# Swaps in a nanobody against a DUF1844 protein

A helix-borne tyrosine stood out on the target, a DUF1844 domain-containing protein from Actinomadura: the starting nanobody both packed against it and hydrogen-bonded to it. Every structure and binding outcome here was computed, and nothing was measured.

Target: MSAGTDREIGEELLLLTAYLLSSGRGLFDEPRAYGPLRCADAARRALALAEQSGIDNEEVHAIRTRLDDVVQGAMGETQLDDLLDHLCERMATVLHDSDLITPTQT

Starting binder: QVQLQESGGGLVQAGGSLRLSCAASGNTSNVNFMGWYRQAPGKEREFVAAIPSNGLPGYADSVKGRFTISRDNAKNTVYLQMNSLKPEDTAVYYCASDGYLYWGQGTQVTVSS

Numbering is sequential along each chain, without an antibody scheme. The binder's CDR2 surrounded that tyrosine, target Y34, while CDR1 reached target D41, R44 and R45, and CDR3 lay along target A18 to D29. Each variant was built on the template, the best design so far, and all swaps were in the binder.

## 1. F33L+D98R

F33L+D98R was predicted to strongly disfavor binding. Binder F33 had packed against target Y34, L37 and R38, and binder D98 had formed a salt bridge with target R45. The variant could not be placed reliably. Repulsion between the arginines was a plausible cause, as was losing the ring.

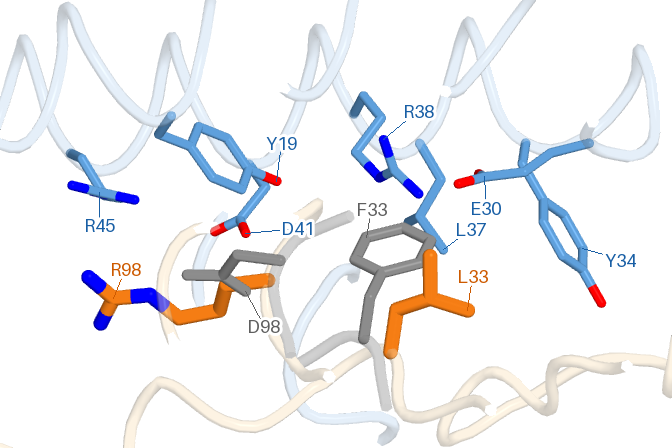
F33L+D98R near target Y34, R38 and R45, with old side chains gray, new ones orange and target residues blue. The close-ups each come from a single predicted structure, whose polar contacts are dashed; the text goes by what most predictions agree on, which may be fewer bonds.

## 2. G55L+L56M+D98N

The binder bearing G55L+L56M+D98N was predicted to engage the target less tightly than the template. Binder G55 had made no lasting contact, and L56 had bonded to target Y34 through its backbone. No dependable pose emerged, but asparagine lacks the charge that had paired with target R45, a possible explanation.

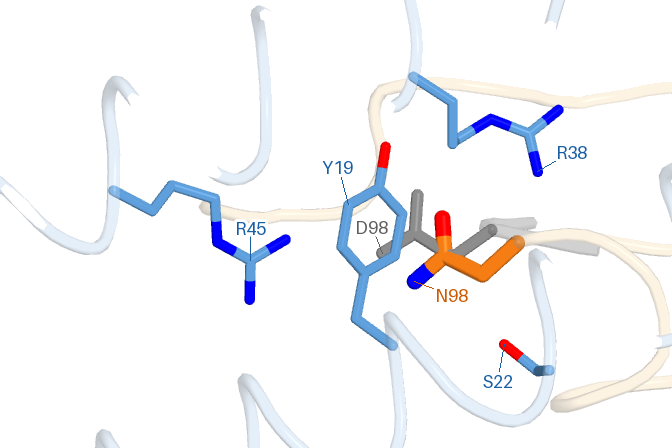
D98N beside target Y19, S22, R38 and R45.

## 3. S53G+L56I+G58N

Compared with the template, S53G+L56I+G58N was predicted to reduce affinity. Binder G53 lost serine's hydrogen bond to the target V71 backbone, and binder I56 only grazed target Y34. Binder N58 packed against target P31 and Y34 and hydrogen-bonded to the latter, apparently too little compensation.

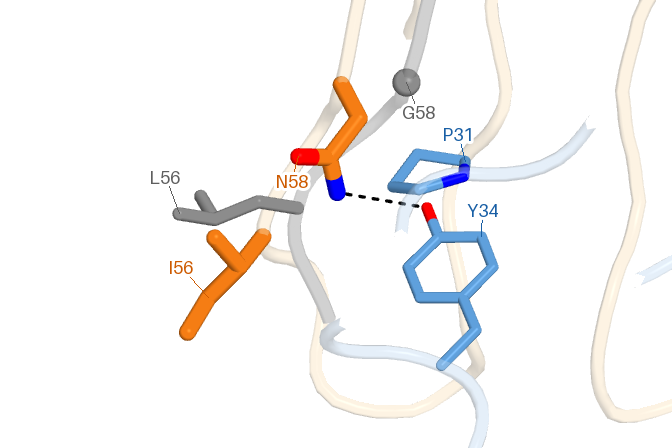
L56I+G58N beside target P31 and Y34.

## 4. P52F+G55V+D98E

In predicted binding, the P52F+G55V+D98E variant was improved, and it became the template. Binder F52 kept proline's packing against target Y34 and L37, reached V71, and bonded to Y34 through its backbone. Binder E98 retained the salt bridge to target R45, while binder V55 made no lasting contact. Fuller hydrophobic cover or the longer acid may have helped.

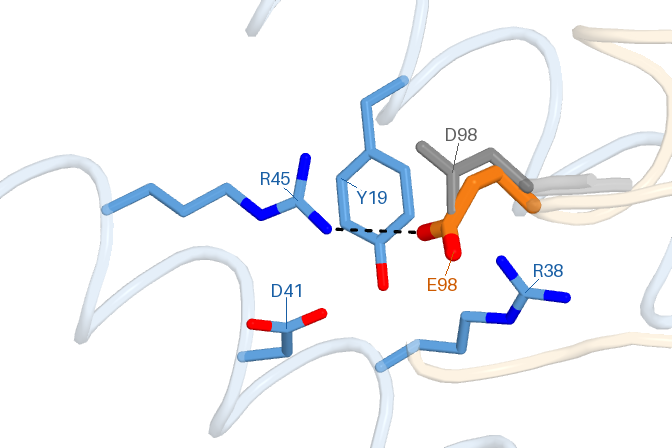
D98E beside target Y19, R38, D41 and R45.

## 5. A50V+Y100Q

A50V+Y100Q had a roughly neutral influence on computed binding, so the template stayed. Binder V50 lost a backbone bond to target Y34 but added packing against P31. Binder Q100 gave up tyrosine's contacts with target R25 and G26, bonding through its backbone to S22 instead. Gains and losses may have balanced.

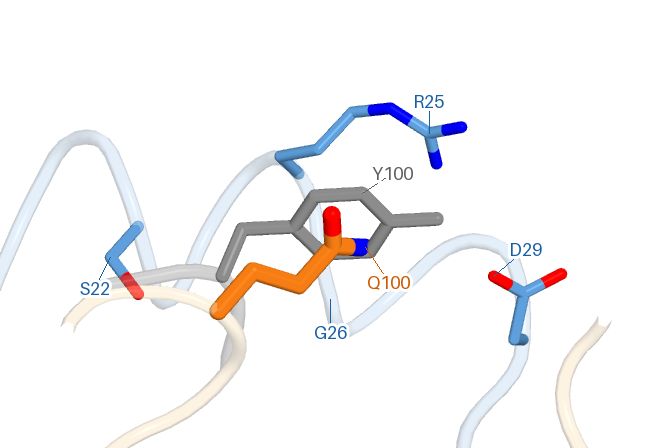
Y100Q beside target S22, R25, G26 and D29.

## 6. N32I+S53N

The binder bearing N32I+S53N was modelled to engage the target more tightly, and both swaps were carried forward. Binder I32 surrendered a hydrogen bond to target D41 but still packed against V71. Binder N53 bonded to the backbones of target V71 and Q72 and packed against Q72, whereas serine had bonded only to Q72. The amide's longer reach was a plausible benefit.

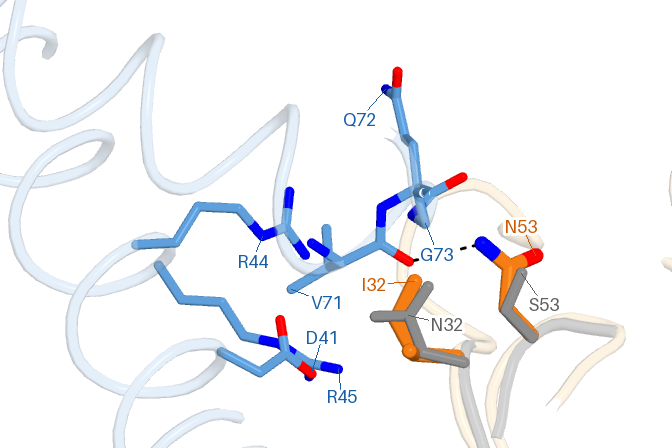
N32I+S53N near target D41, V71 and Q72.

## 7. N30I+P57L+Y100F

N30I+P57L+Y100F was predicted to reduce affinity sharply. Binder N30 had hydrogen-bonded to target R44, binder Y100 to target D29, and binder P57 had merely brushed target Y34. The swaps removed those bonding groups and might have reshaped CDR2, but without a trustworthy pose the cause stayed open.

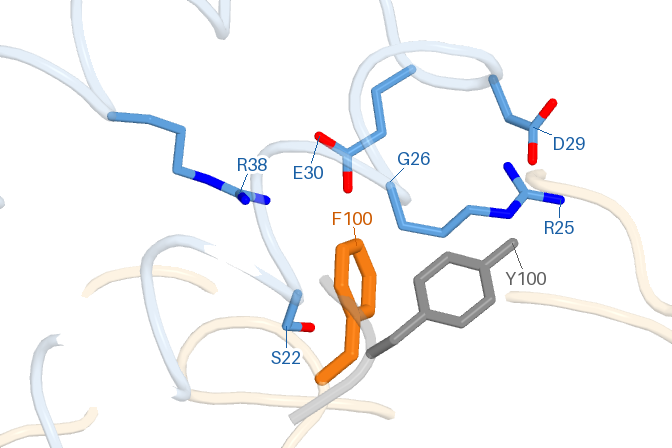
Y100F beside target R25, G26 and D29.

## 8. L56W+Y100T

Predicted binding was impaired in the L56W+Y100T variant. Binder W56 kept its backbone bond to target Y34 and added packing against L37 and M75. Binder T100 traded contacts with target R25, G26 and D29 for a bond to the S22 backbone. Binder F33 also lost target L37, suggesting that tryptophan disturbed existing packing.

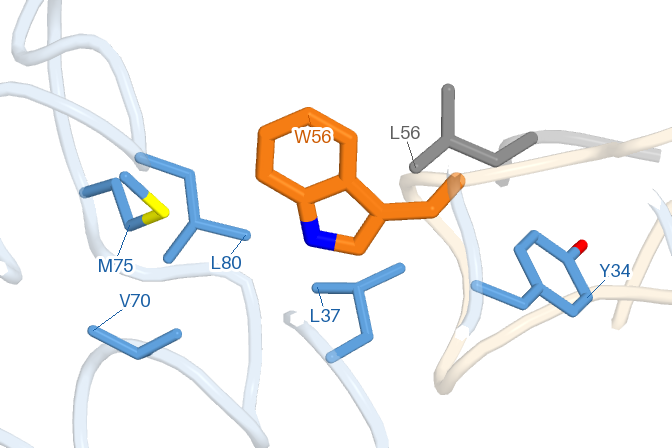
L56W beside target Y34, L37 and M75.

## 9. L101P+Y102E

L101P+Y102E in CDR3 was predicted to disfavor binding. Binder L101 had rested against target A18 and Y19, and proline kept neither contact. Binder position 102 had no persistent partner before or after, so lost packing or proline's backbone constraint seemed the likelier cause.

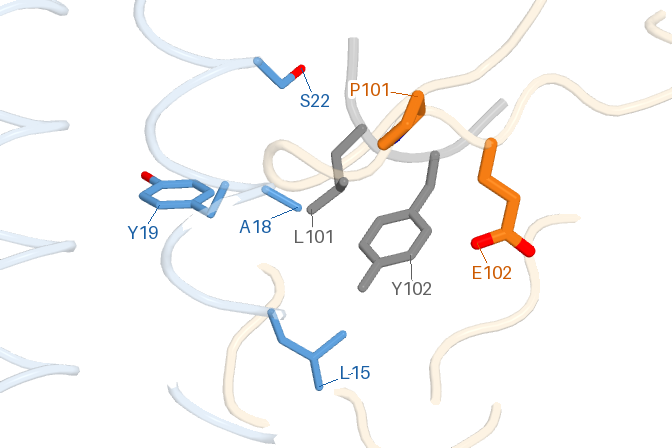
L101P+Y102E near target L15, A18, Y19 and S22.

## 10. F52L+E98H

The binder bearing F52L+E98H was expected to engage the target far less tightly than the template. Binder L52 kept target L37 but lost Y34 and V71. Binder H98 offered target R45 a hydrogen bond in place of a salt bridge. Thinner packing and the missing charge could both have contributed.

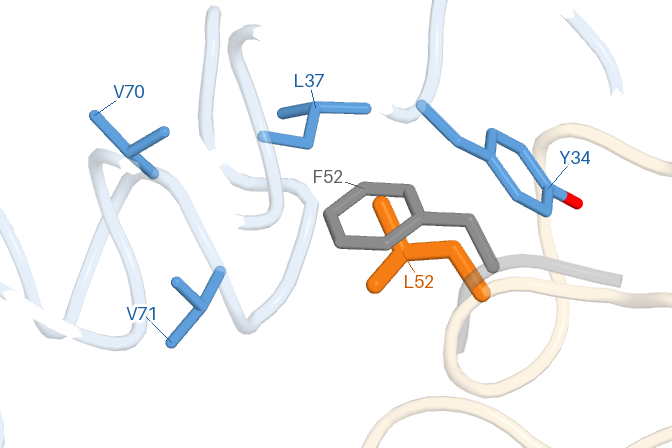
F52L beside target Y34, L37, V70 and V71.

## 11. F33I+L101Y+Y102F

Relative to the template, F33I+L101Y+Y102F was predicted to reduce affinity. Binder I33 held target Y34 and R38 but missed L37. Binder Y101 lay against target S22 instead of A18 and Y19, and binder F102 found no regular partner. Both repacked patches may have fitted less well.

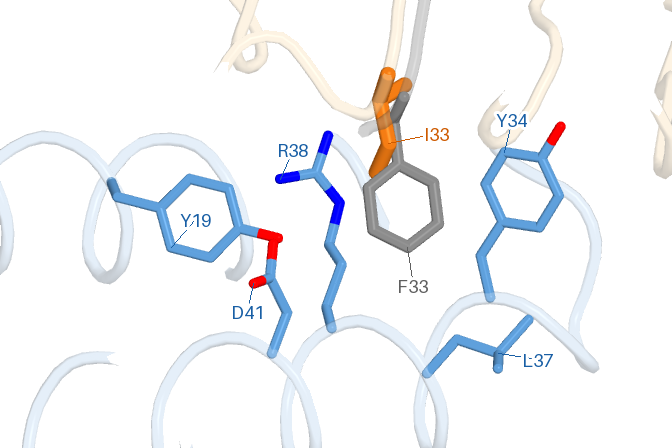
F33I beside target Y34, L37 and R38.

## 12. I32N+A50L+G99R

Computed binding of the I32N+A50L+G99R variant was about unchanged, and the template was kept. Binder N32 regained its bond to target D41, and binder L50 added packing against target E30. Binder R99 formed a salt bridge with target D29 but sat near positive target R25. That repulsion, with lost backbone bonds from binder I51 and F52 to target Y34, may have offset the gains.

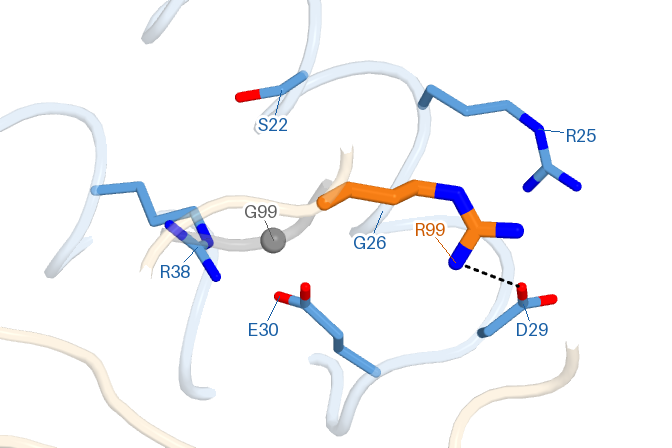
G99R near target R25, D29 and E30.

## 13. F33V+F52Y

F33V+F52Y was predicted to disfavor binding. Binder Y52 reproduced phenylalanine's contacts, whereas binder V33 kept target Y34 and lost L37 and R38. The smaller valine seemed the likelier cause, although binder N53 also lost its bond to the target V71 backbone.

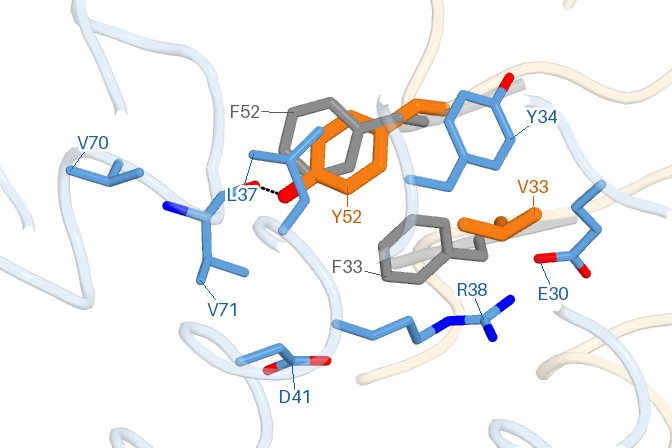
F33V+F52Y near target Y34, L37, R38 and V71.

## 14. I32N+F52A+Y100R

The binder bearing I32N+F52A+Y100R was modelled to engage the target about as tightly as the template, which stayed. Binder A52 lost target L37 and V71 but kept its packing and backbone bond with Y34. Binder N32 bonded to target D41, and binder R100 formed a salt bridge with target D29 despite lying near R25. These polar gains may have covered for the missing ring.

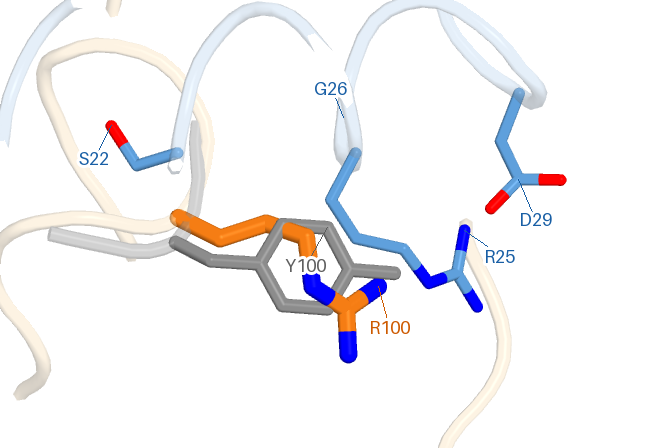
Y100R beside target S22, R25, G26 and D29.

## 15. F33Q+A50V+E98F

F33Q+A50V+E98F was predicted to reduce affinity greatly. No reliable pose was found. Binder V50 had been tolerated in variant 5, so suspicion fell on removing the ring that covered target Y34, L37 and R38 and the acid that paired with target R45.

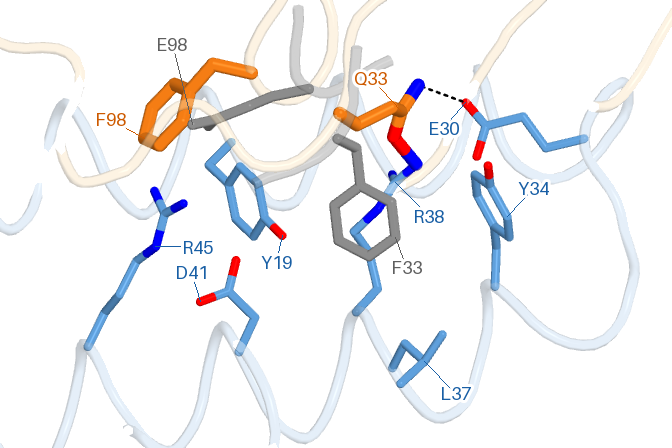
F33Q+E98F near target Y34, L37, R38 and R45.

## 16. G99S+Y100I

Predicted binding improved in the G99S+Y100I variant, which became the template. Binder G99 had only skimmed target S22, E30 and R38; serine hydrogen-bonded to E30, R38 and the S22 backbone. Binder I100 lost the bond to target D29 but packed against S22 and R25 and bonded through its backbone to S22. A small hydroxyl appeared to suit this polar spot, though neither swap was tested alone.

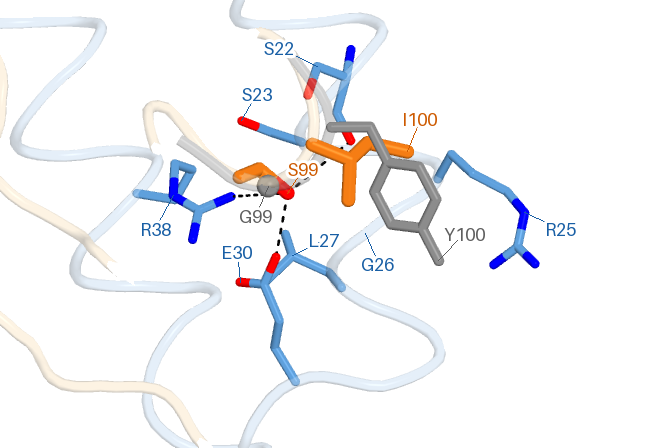
G99S+Y100I near target S22, R25, E30 and R38.

## The final design and what the predictions favored

The best design carried N32I+P52F+S53N+G55V+D98E+G99S+Y100I. It was predicted to bind far better than the start, with a confidently modelled interface.

Final binder: QVQLQESGGGLVQAGGSLRLSCAASGNTSNVIFMGWYRQAPGKEREFVAAIFNNVLPGYADSVKGRFTISRDNAKNTVYLQMNSLKPEDTAVYYCASESILYWGQGTQVTVSS

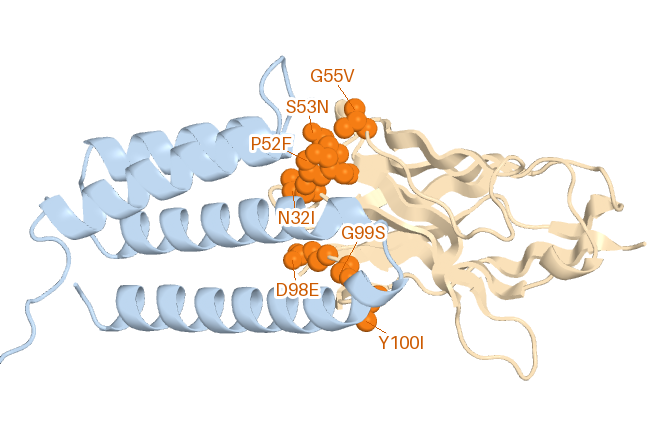
The whole final complex, with the target pale blue, the binder pale orange and side chains that differ from the start as orange spheres.

Because swaps always came in groups, preferences at single positions remained inferences. The predictions most consistently favored phenylalanine at binder position 33, spanning target Y34, L37 and R38, and an acid at binder position 98, facing target R45. Every variant lacking either fared worse.

They also favored a CDR2 backbone bonded to target Y34, with binder N53 reaching the target V71 and Q72 backbones. Phenylalanine suited binder position 52, although alanine was tolerated alongside other swaps. In CDR3, they favored a small polar serine at 99 paired with isoleucine at 100, and leucine at 101 against target A18. Binder positions 32, 50 and 100 accepted varied side chains.

The changes to avoid were shrinking binder F33, neutralizing or reversing the charge at 98 and, less certainly, replacing binder N30, L56 or L101.